Researcher: How does a small helical protein hold on to a surface where leucines, a valine and a tryptophan lie among charged side chains and glycines? The target is the transcriptional regulatory protein DegU from Actinomadura macrotermitis, possibly just one domain of it, and the binder is a 90-residue minibinder.

Target: MSSVGETVRTRSDSVSLPGSQAIWTEHVGRVHLLSTREVQVFTKLGEGYSNRLIARQFGIAERTVKTHVAQIMSKLGVDSRLQAGLVSVLHRLLNEGAIDDGCR

Starting binder: MSRDDDEDEIERILRRLVARLARAARNPERFDRVMRQLRRLIDVIRRHPRGDGNDGDNDGFVHRAVYQVDSFVEFIFRLILRRRRRRRRR

Modelled complex:
Amino acid sequence: MSSVGETVRTRSDSVSLPGSQAIWTEHVGRVHLLSTREVQVFTKLGEGYSNRLIARQFGIAERTVKTHVAQIMSKLGVDSRLQAGLVSVLHRLLNEGAIDDGCR
Amino acid sequence: MSRDDDEDEIERILRRLVARLARAARNPERFDRVMRQLRRLIDVIRRHPRGDGNDGDNDGFVHRAVYQVDSFVEFIFRLILRRRRRRRRR
């Protein structure tokens, strides 16, 4: 019983949000479907870069960046560039141990 | 003519604030501040969905991005609380 709902004294039941919150876990679980270039663009989305800045950084056209973003959205199952960026932020937080208190 | 900017601007603002979370990942104080800014902005936008104050007759739809960011923020908060419980001293 992985002690779901361990989060807080919000409720006495061990209710977690498996339904409505599971979608973020599902989106981020699809990051492995991205190609190498798509991962690079995806990372910049989570860092707040505009398409123009991404294009400049990679030396490619803005339209090519928009194509990559559309492919990322399709693979992650999200509906918008913003949503893809949210998944990117989540992916980074999960991989880095979520702001590990500065302990090595 | 006003075809794209208003809705894109809200999405842009939210995107930039959310992206600051990623850059604040190793600075807890800044991370908390950005999270509070996000929650406050979302709360303000939700309280003015359709002409509660300004464009009353303009059709009060709440920008879809607000729902997505709100859901995301709640998910992140739960991750943080779960991690903070990591190991109470034994």
């Amino acid at each position: 019983m992985s002690s779901v709902g361990e989060t807080v004294r919000t409720r006495s039941d061990s209710v977690s949000l498996p339904g409505s919150q599971a979608i973020w876990t599902e989106h981020v679980g699809r990051v492995h479907l991205l190609s190498t270039r798509e991962v690079q663009v995806f990372t910049k989305l989570g860092e707040g870069y505009s398409n123009r800045l991404i294009a400049r950084q990679f030396g490619i056209a803005e339209r090519t960046v928009k194509t990559h973003v559309a492919q990322i959205m399709s693979k992650l199952g999200v509906d918008s560039r913003l949503q893809a960026g949210l998944v990117s932020v989540l992916h980074r937080l999960l991989n880095e141990g979520a702001i590990d208190d500065g302990c090595r | 003519m006003s075809r794209d900017d208003d809705e894109d601007e809200i999405e842009r603002i939210l995107r930039r604030l959310v992206a600051r979370l990623a850059r604040a990942a190793r600075n807890p104080e800044r991370f908390d501040r950005v999270m509070r800014q996000l929650r406050r902005l979302i709360d303000v936008i939700r309280r003015h969905p359709r002409g509660d104050g300004n464009d009353g007759d303009n059709d009060g739809f709440v920008h879809r991005a607000v729902y997505q960011v709100d859901s995301f923020v709640e998910f992140i908060f739960r991750l943080i609380l779960r991690r903070r419980r990591r190991r109470r001293r034994r």

Modeller: It has to cover the oily patches while giving any polar groups it buries a partner. Every structure and binding effect here is computed, and none is measured. The starting binder meets the target mainly through its first and third helices, and it is our initial running best.

Researcher: What happens with the binder mutations F72W/F75S/L81H/R85N?

Modeller: Predicted binding is greatly reduced, and the design has no reliable placement on the target. In the starting binder's third helix, F72 rests against target W24, L86, V89 and L90, and F75 against target Q21, W24 and L90. Binder positions 81 and 85 have no lasting contacts. Enlarging one ring while removing its neighbour probably spoils the hydrophobic fit, though the four mutations cannot be separated.

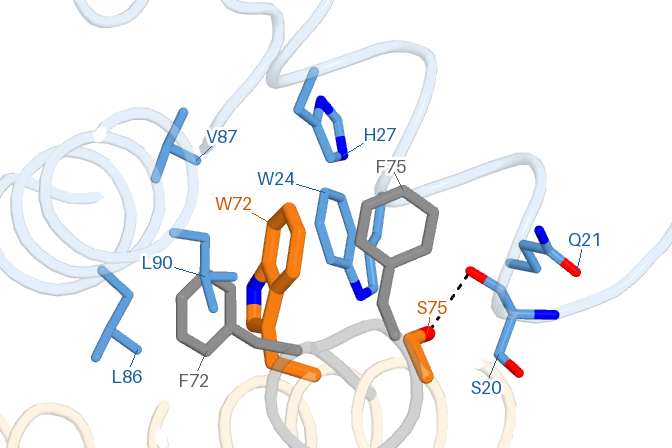
F72W and F75S near target Q21, W24, L86 and L90, with old side chains gray, new ones orange and target residues blue. These views use one predicted model apiece and draw its polar contacts as dashes; the text follows the consensus of the predictions, so the two can differ.

Researcher: And R23M/S71A/F72D/R86D?

Modeller: It is far inferior by the score, and where it would sit is uncertain. Alanine cannot make the hydrogen bond from binder S71 to target W24, and aspartate brings a charge to the oily patch that F72 covers. Burying an unpaired carboxylate is costly, so that is a likely contributor. Binder R23 only grazes target E47, and binder R86 has no regular partner.

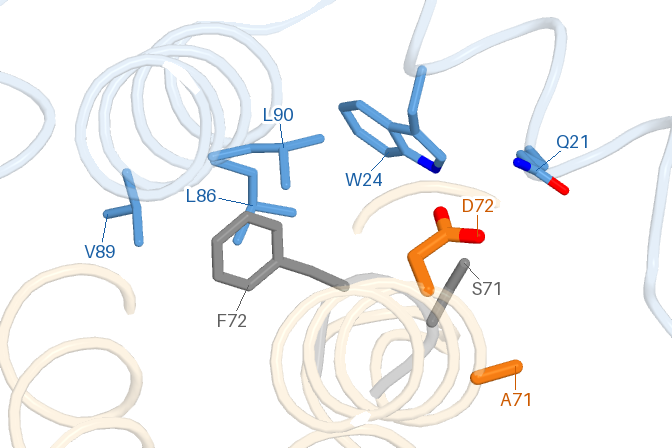
F72D and S71A beside target W24, L86, V89 and L90.

Researcher: How does L14T/R15I/A22K/R85K fare?

Modeller: The predicted effect is negative. In the first helix, I15 still touches target G48 but lacks the arginine's hydrogen bond to that backbone. Binder A22 lies against target V89, whereas K22 meets target R92, placing two positive charges together. T14 picks up target L82 and K85 stays free, but the binder shifts and its F31 loses target L93. The missing bond and the repulsion may both count.

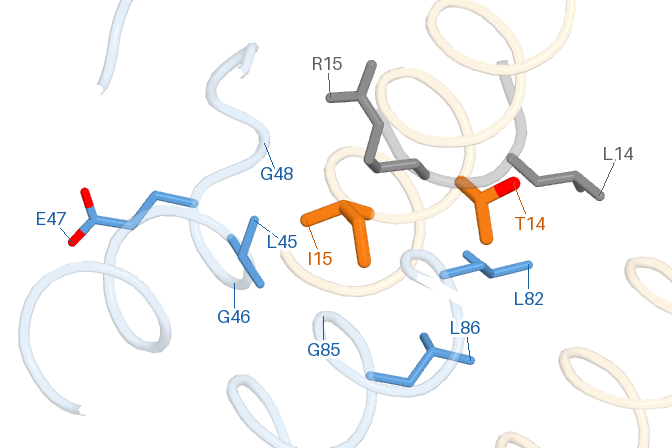
R15I and L14T near target G46, E47, G48 and L82.

Researcher: What about E11G/R50D/F75H/R83F?

Modeller: This design is predicted to destabilize the complex, and no dependable arrangement emerges. Histidine offers target W24 and L90 a smaller, more polar ring than F75. Phenylalanine cannot reproduce binder R83's salt bridge to target D100 or its hydrogen bond to the backbone of target I99. Either loss could matter, while binder E11 and R50 have no consistent contacts to lose.

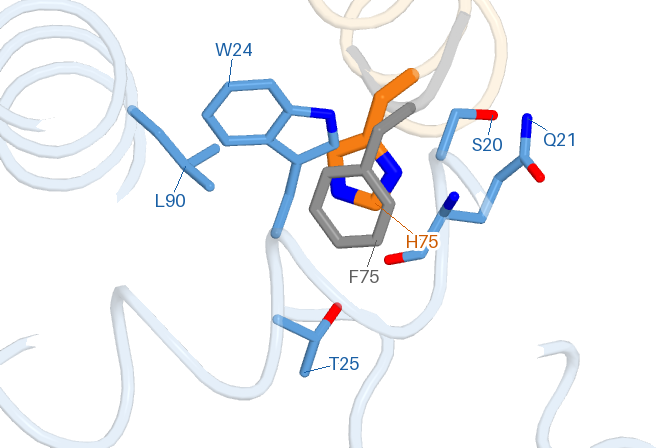
F75H beside target Q21, W24 and L90.

Researcher: What comes of A22S/V69S/R82E/R83M?

Modeller: Predicted binding is sharply reduced, with the binder's position unresolved. The serines put hydroxyls where binder A22 and V69 meet the nonpolar target residues V89 and L82. M83 gives up the salt bridge to target D100, and R82E reverses a charge that has no steady partner. Weakening several contacts at once plausibly explains it.

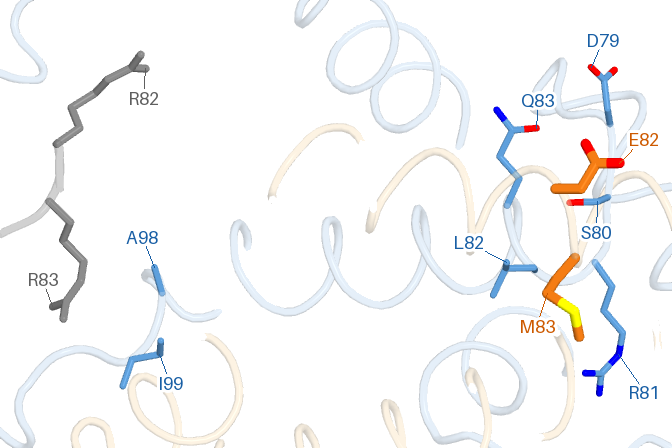
R83M and R82E, with the variant laid onto the earlier design's pose, near target D79, S80, R81, L82, Q83, A98 and I99.

Researcher: And the third-helix set A65V/R78H/L81F/R86Y?

Modeller: It is inferior by the score and yields no trustworthy pose. Binder A65 just brushes target L82, and the other three positions make no sustained contact, so the contacts do not explain this result.

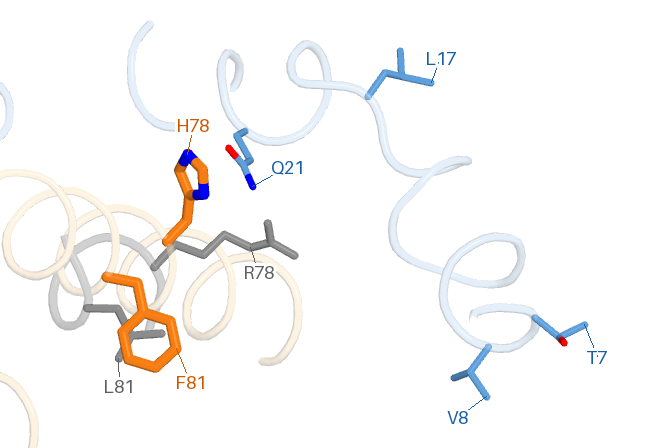
R78H and L81F near target T7, V8, L17 and Q21.

Researcher: What does R78Y do alone?

Modeller: Predicted binding is essentially unchanged. The tyrosine leans on target Q21, where the arginine has no stable contact, but that extra touch appears to be worth little. The starting design remains the running best.

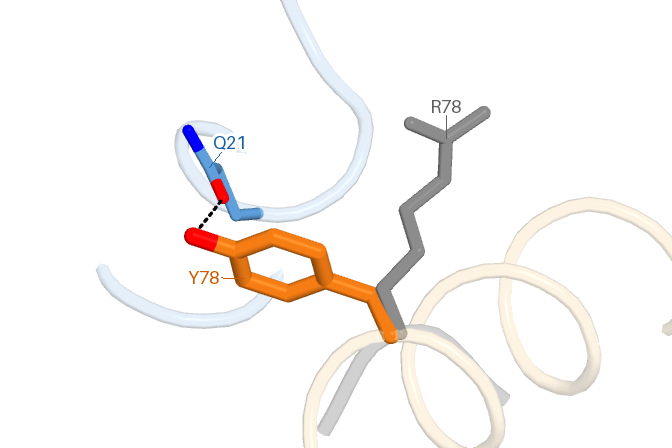
R78Y beside target Q21, with the old binder laid onto the new pose.

Researcher: And Q68S?

Modeller: The predicted effect is negative. Binder Q68, in the third helix, packs against target Q83. Serine hydrogen-bonds to that residue instead, while binder R15 loses its bond to the backbone of target G48. I infer that glutamine's length helps seat the binder, and that the new bond does not make up for shortening it.

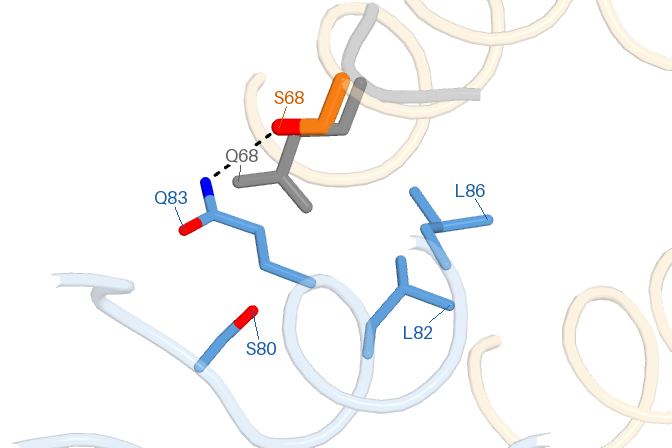
Q68S among target S80, L82, Q83 and L86.

Researcher: Does R85H make a difference?

Modeller: It is about level by the score. Neither side chain engages the target steadily from this spot late in the third helix, so its positive charge seems dispensable.

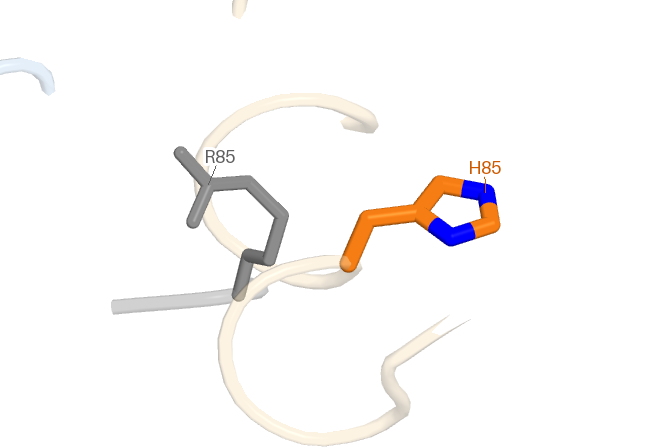
R85H, with the old binder laid onto the new pose and no target residue close enough to draw.

Researcher: What about its neighbour, with R86M?

Modeller: The predicted effect is roughly neutral. Methionine, like the arginine it replaces, finds no lasting partner on the target, and the running best stays as it is.

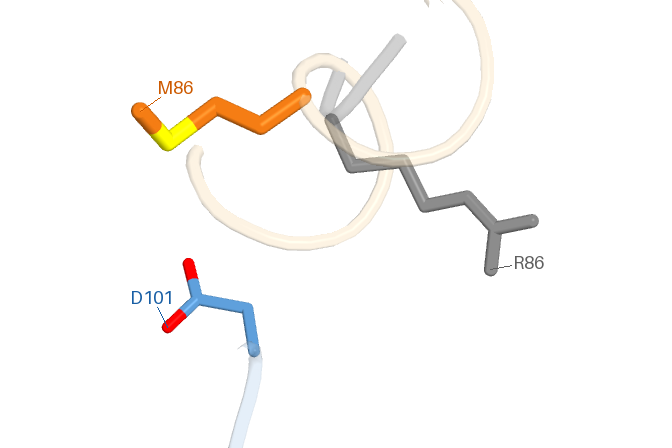
R86M near target D101, with the old binder laid onto the new pose.

Researcher: How does F72W/R78M/R82K/R85P turn out?

Modeller: It is predicted to destabilize the complex severely, leaving no credible pose. Of the four binder residues replaced, only F72 has steady target contacts, and tryptophan may be too bulky between target W24, L86, V89 and L90. Proline could also disrupt the third helix, so tryptophan cannot take the blame alone.

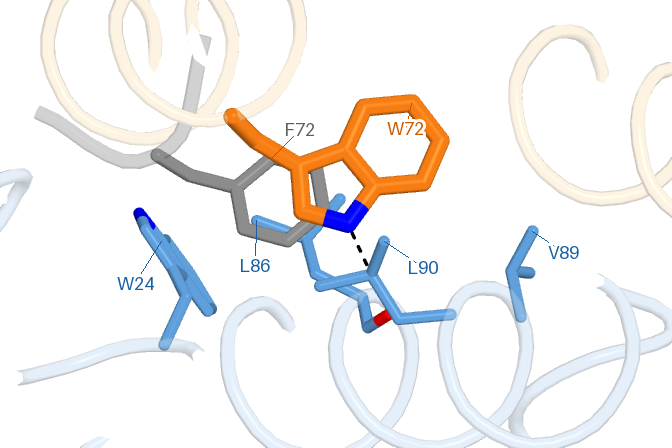
F72W among target W24, L86, V89 and L90.

Researcher: What is the effect of A22V?

Modeller: Predicted binding is reduced, and the placement becomes uncertain. Alanine here contacts target V89, so more hydrocarbon might seem useful. But valine branches right beside the backbone, which may crowd a close approach and suits a helix less well.

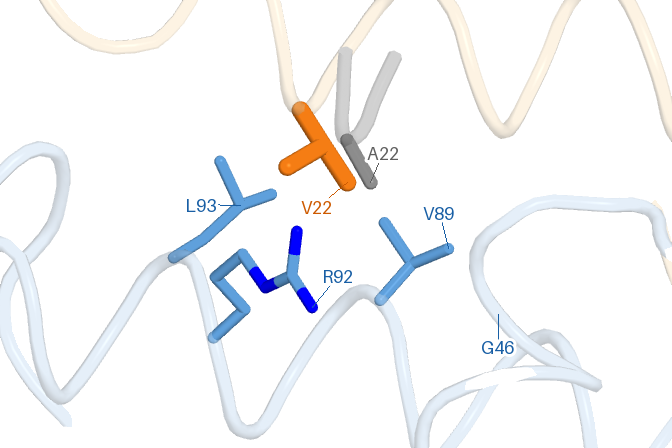
A22V near target G46, V89, R92 and L93.

Researcher: And A19G?

Modeller: It is far superior by the score and becomes the running best. Binder A19 presses against target E47, while glycine only skims target G46, E47 and G48. Around it the contacts rearrange: binder V18 gains target G46, binder L21 gains target V89, and binder A25 gains target R92. Binder V18 and A22 let go of target V89, and F72 of target L90. Removing the methyl group probably lets the first helix settle better against this glycine-rich stretch, despite glycine's usual cost to a helix.

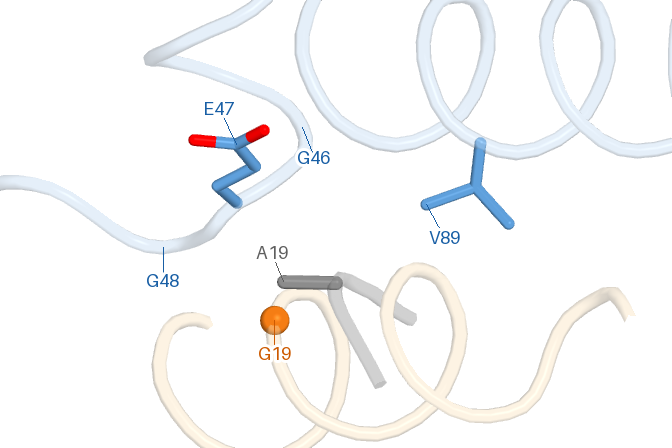
A19G beside target G46, E47, G48 and V89.

Researcher: With G19 in place, what does A22N/R23A/A65L/L79V do?

Modeller: Predicted binding is improved, and all four mutations join the running best as the pose shifts. Binder A22 now lies against target E47 and R92. Asparagine in its place packs against target G46 and E47 and hydrogen-bonds to the G46 backbone and to R92, a good use of an amide in polar surroundings. A23 drops a faint contact with target E47.

In the third helix, L65 packs against target L82, which alanine scarcely reaches, and V79 trades glancing contacts with target L90 and L94 for packing on target I99. Both the polar and the nonpolar gains may help, but no single mutation can be credited.

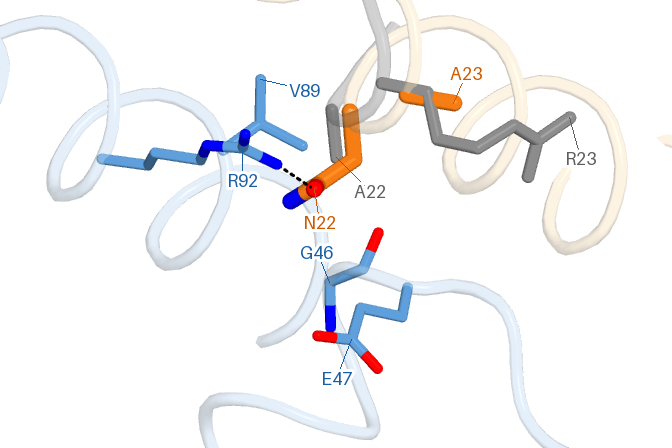
A22N and R23A near target G46, E47, V89 and R92.

Researcher: From there, what about E11D/R26W/S71N/F75Y?

Modeller: The predicted effect is strongly negative, with no convincing pose. Tryptophan removes the salt bridge from the binder's loop residue R26 to target E96. Asparagine alters the group that hydrogen-bonds to target W24, and tyrosine adds a hydroxyl where F75 meets target Q21, W24 and L90. Any of these might be responsible; binder E11 has only a marginal contact with target R81.

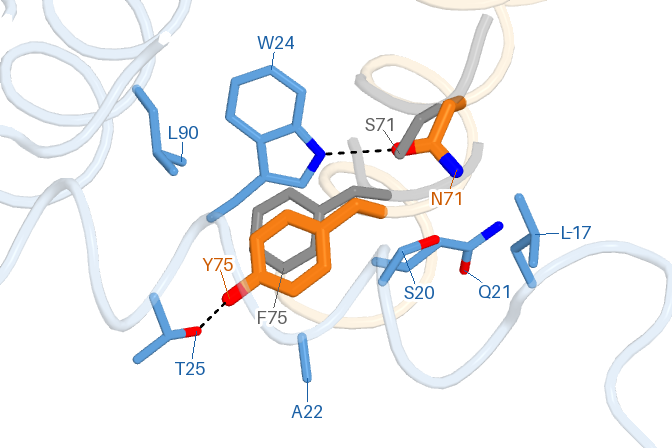
F75Y and S71N near target S20, Q21, W24 and L90.

Researcher: And F31Y/Y67F/Q68T/F75L?

Modeller: This one is much inferior by the score, and its position cannot be pinned down. In the running best, Q68 hydrogen-bonds to target S80 and Q83, which the shorter threonine may not reach. Leucine takes away the ring that F75 sets against target W24, and tyrosine adds polarity where F31, in the second helix, meets target L93. Binder Y67 hardly touches target V15. The losses may well add up.

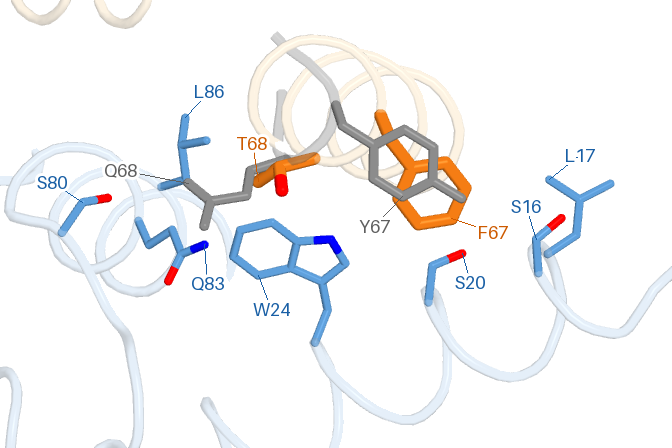
Q68T and Y67F near target S20, W24, S80, Q83 and L86.

Researcher: Which design is best overall?

Modeller: The one carrying A19G/A22N/R23A/A65L/L79V. It is far superior to the start by the score, and its interface is predicted with confidence.

Final binder: MSRDDDEDEIERILRRLVGRLNAAARNPERFDRVMRQLRRLIDVIRRHPRGDGNDGDNDGFVHRLVYQVDSFVEFIFRVILRRRRRRRRR

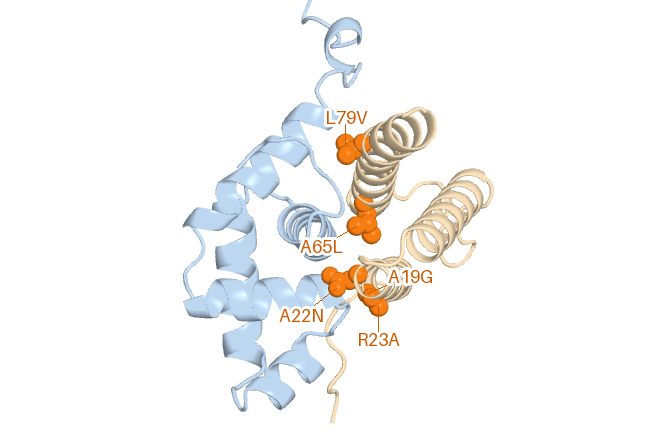
The whole final complex, with the target pale blue, the binder pale orange and the side chains that differ from the start as orange spheres.

Researcher: So what does this target want from a binder?

Modeller: The predictions favor a hydrophobic centre, with binder F72 and F75 covering target W24, L86, V89 and L90. Binder V18, L21, F31, L65 and V79 extend that nonpolar surface. Along the target's G46 to G48 stretch, they favor glycine at binder position 19, the clearest single gain, flanked by R15 and N22 bonding to the target backbone. The other polar anchors are binder Q68 to target S80 and Q83, S71 to target W24, R26 to target E96, and R83 to the backbone of target D100.

They argue against shortening binder Q68 and, at least in the starting design, against valine at binder position 22. Every design that replaces F72 or F75 fares worse, though always with other mutations present. Single substitutions at binder positions 78, 85 and 86 change little, so the predictions favor attention to close fit and paired polar groups within the interface.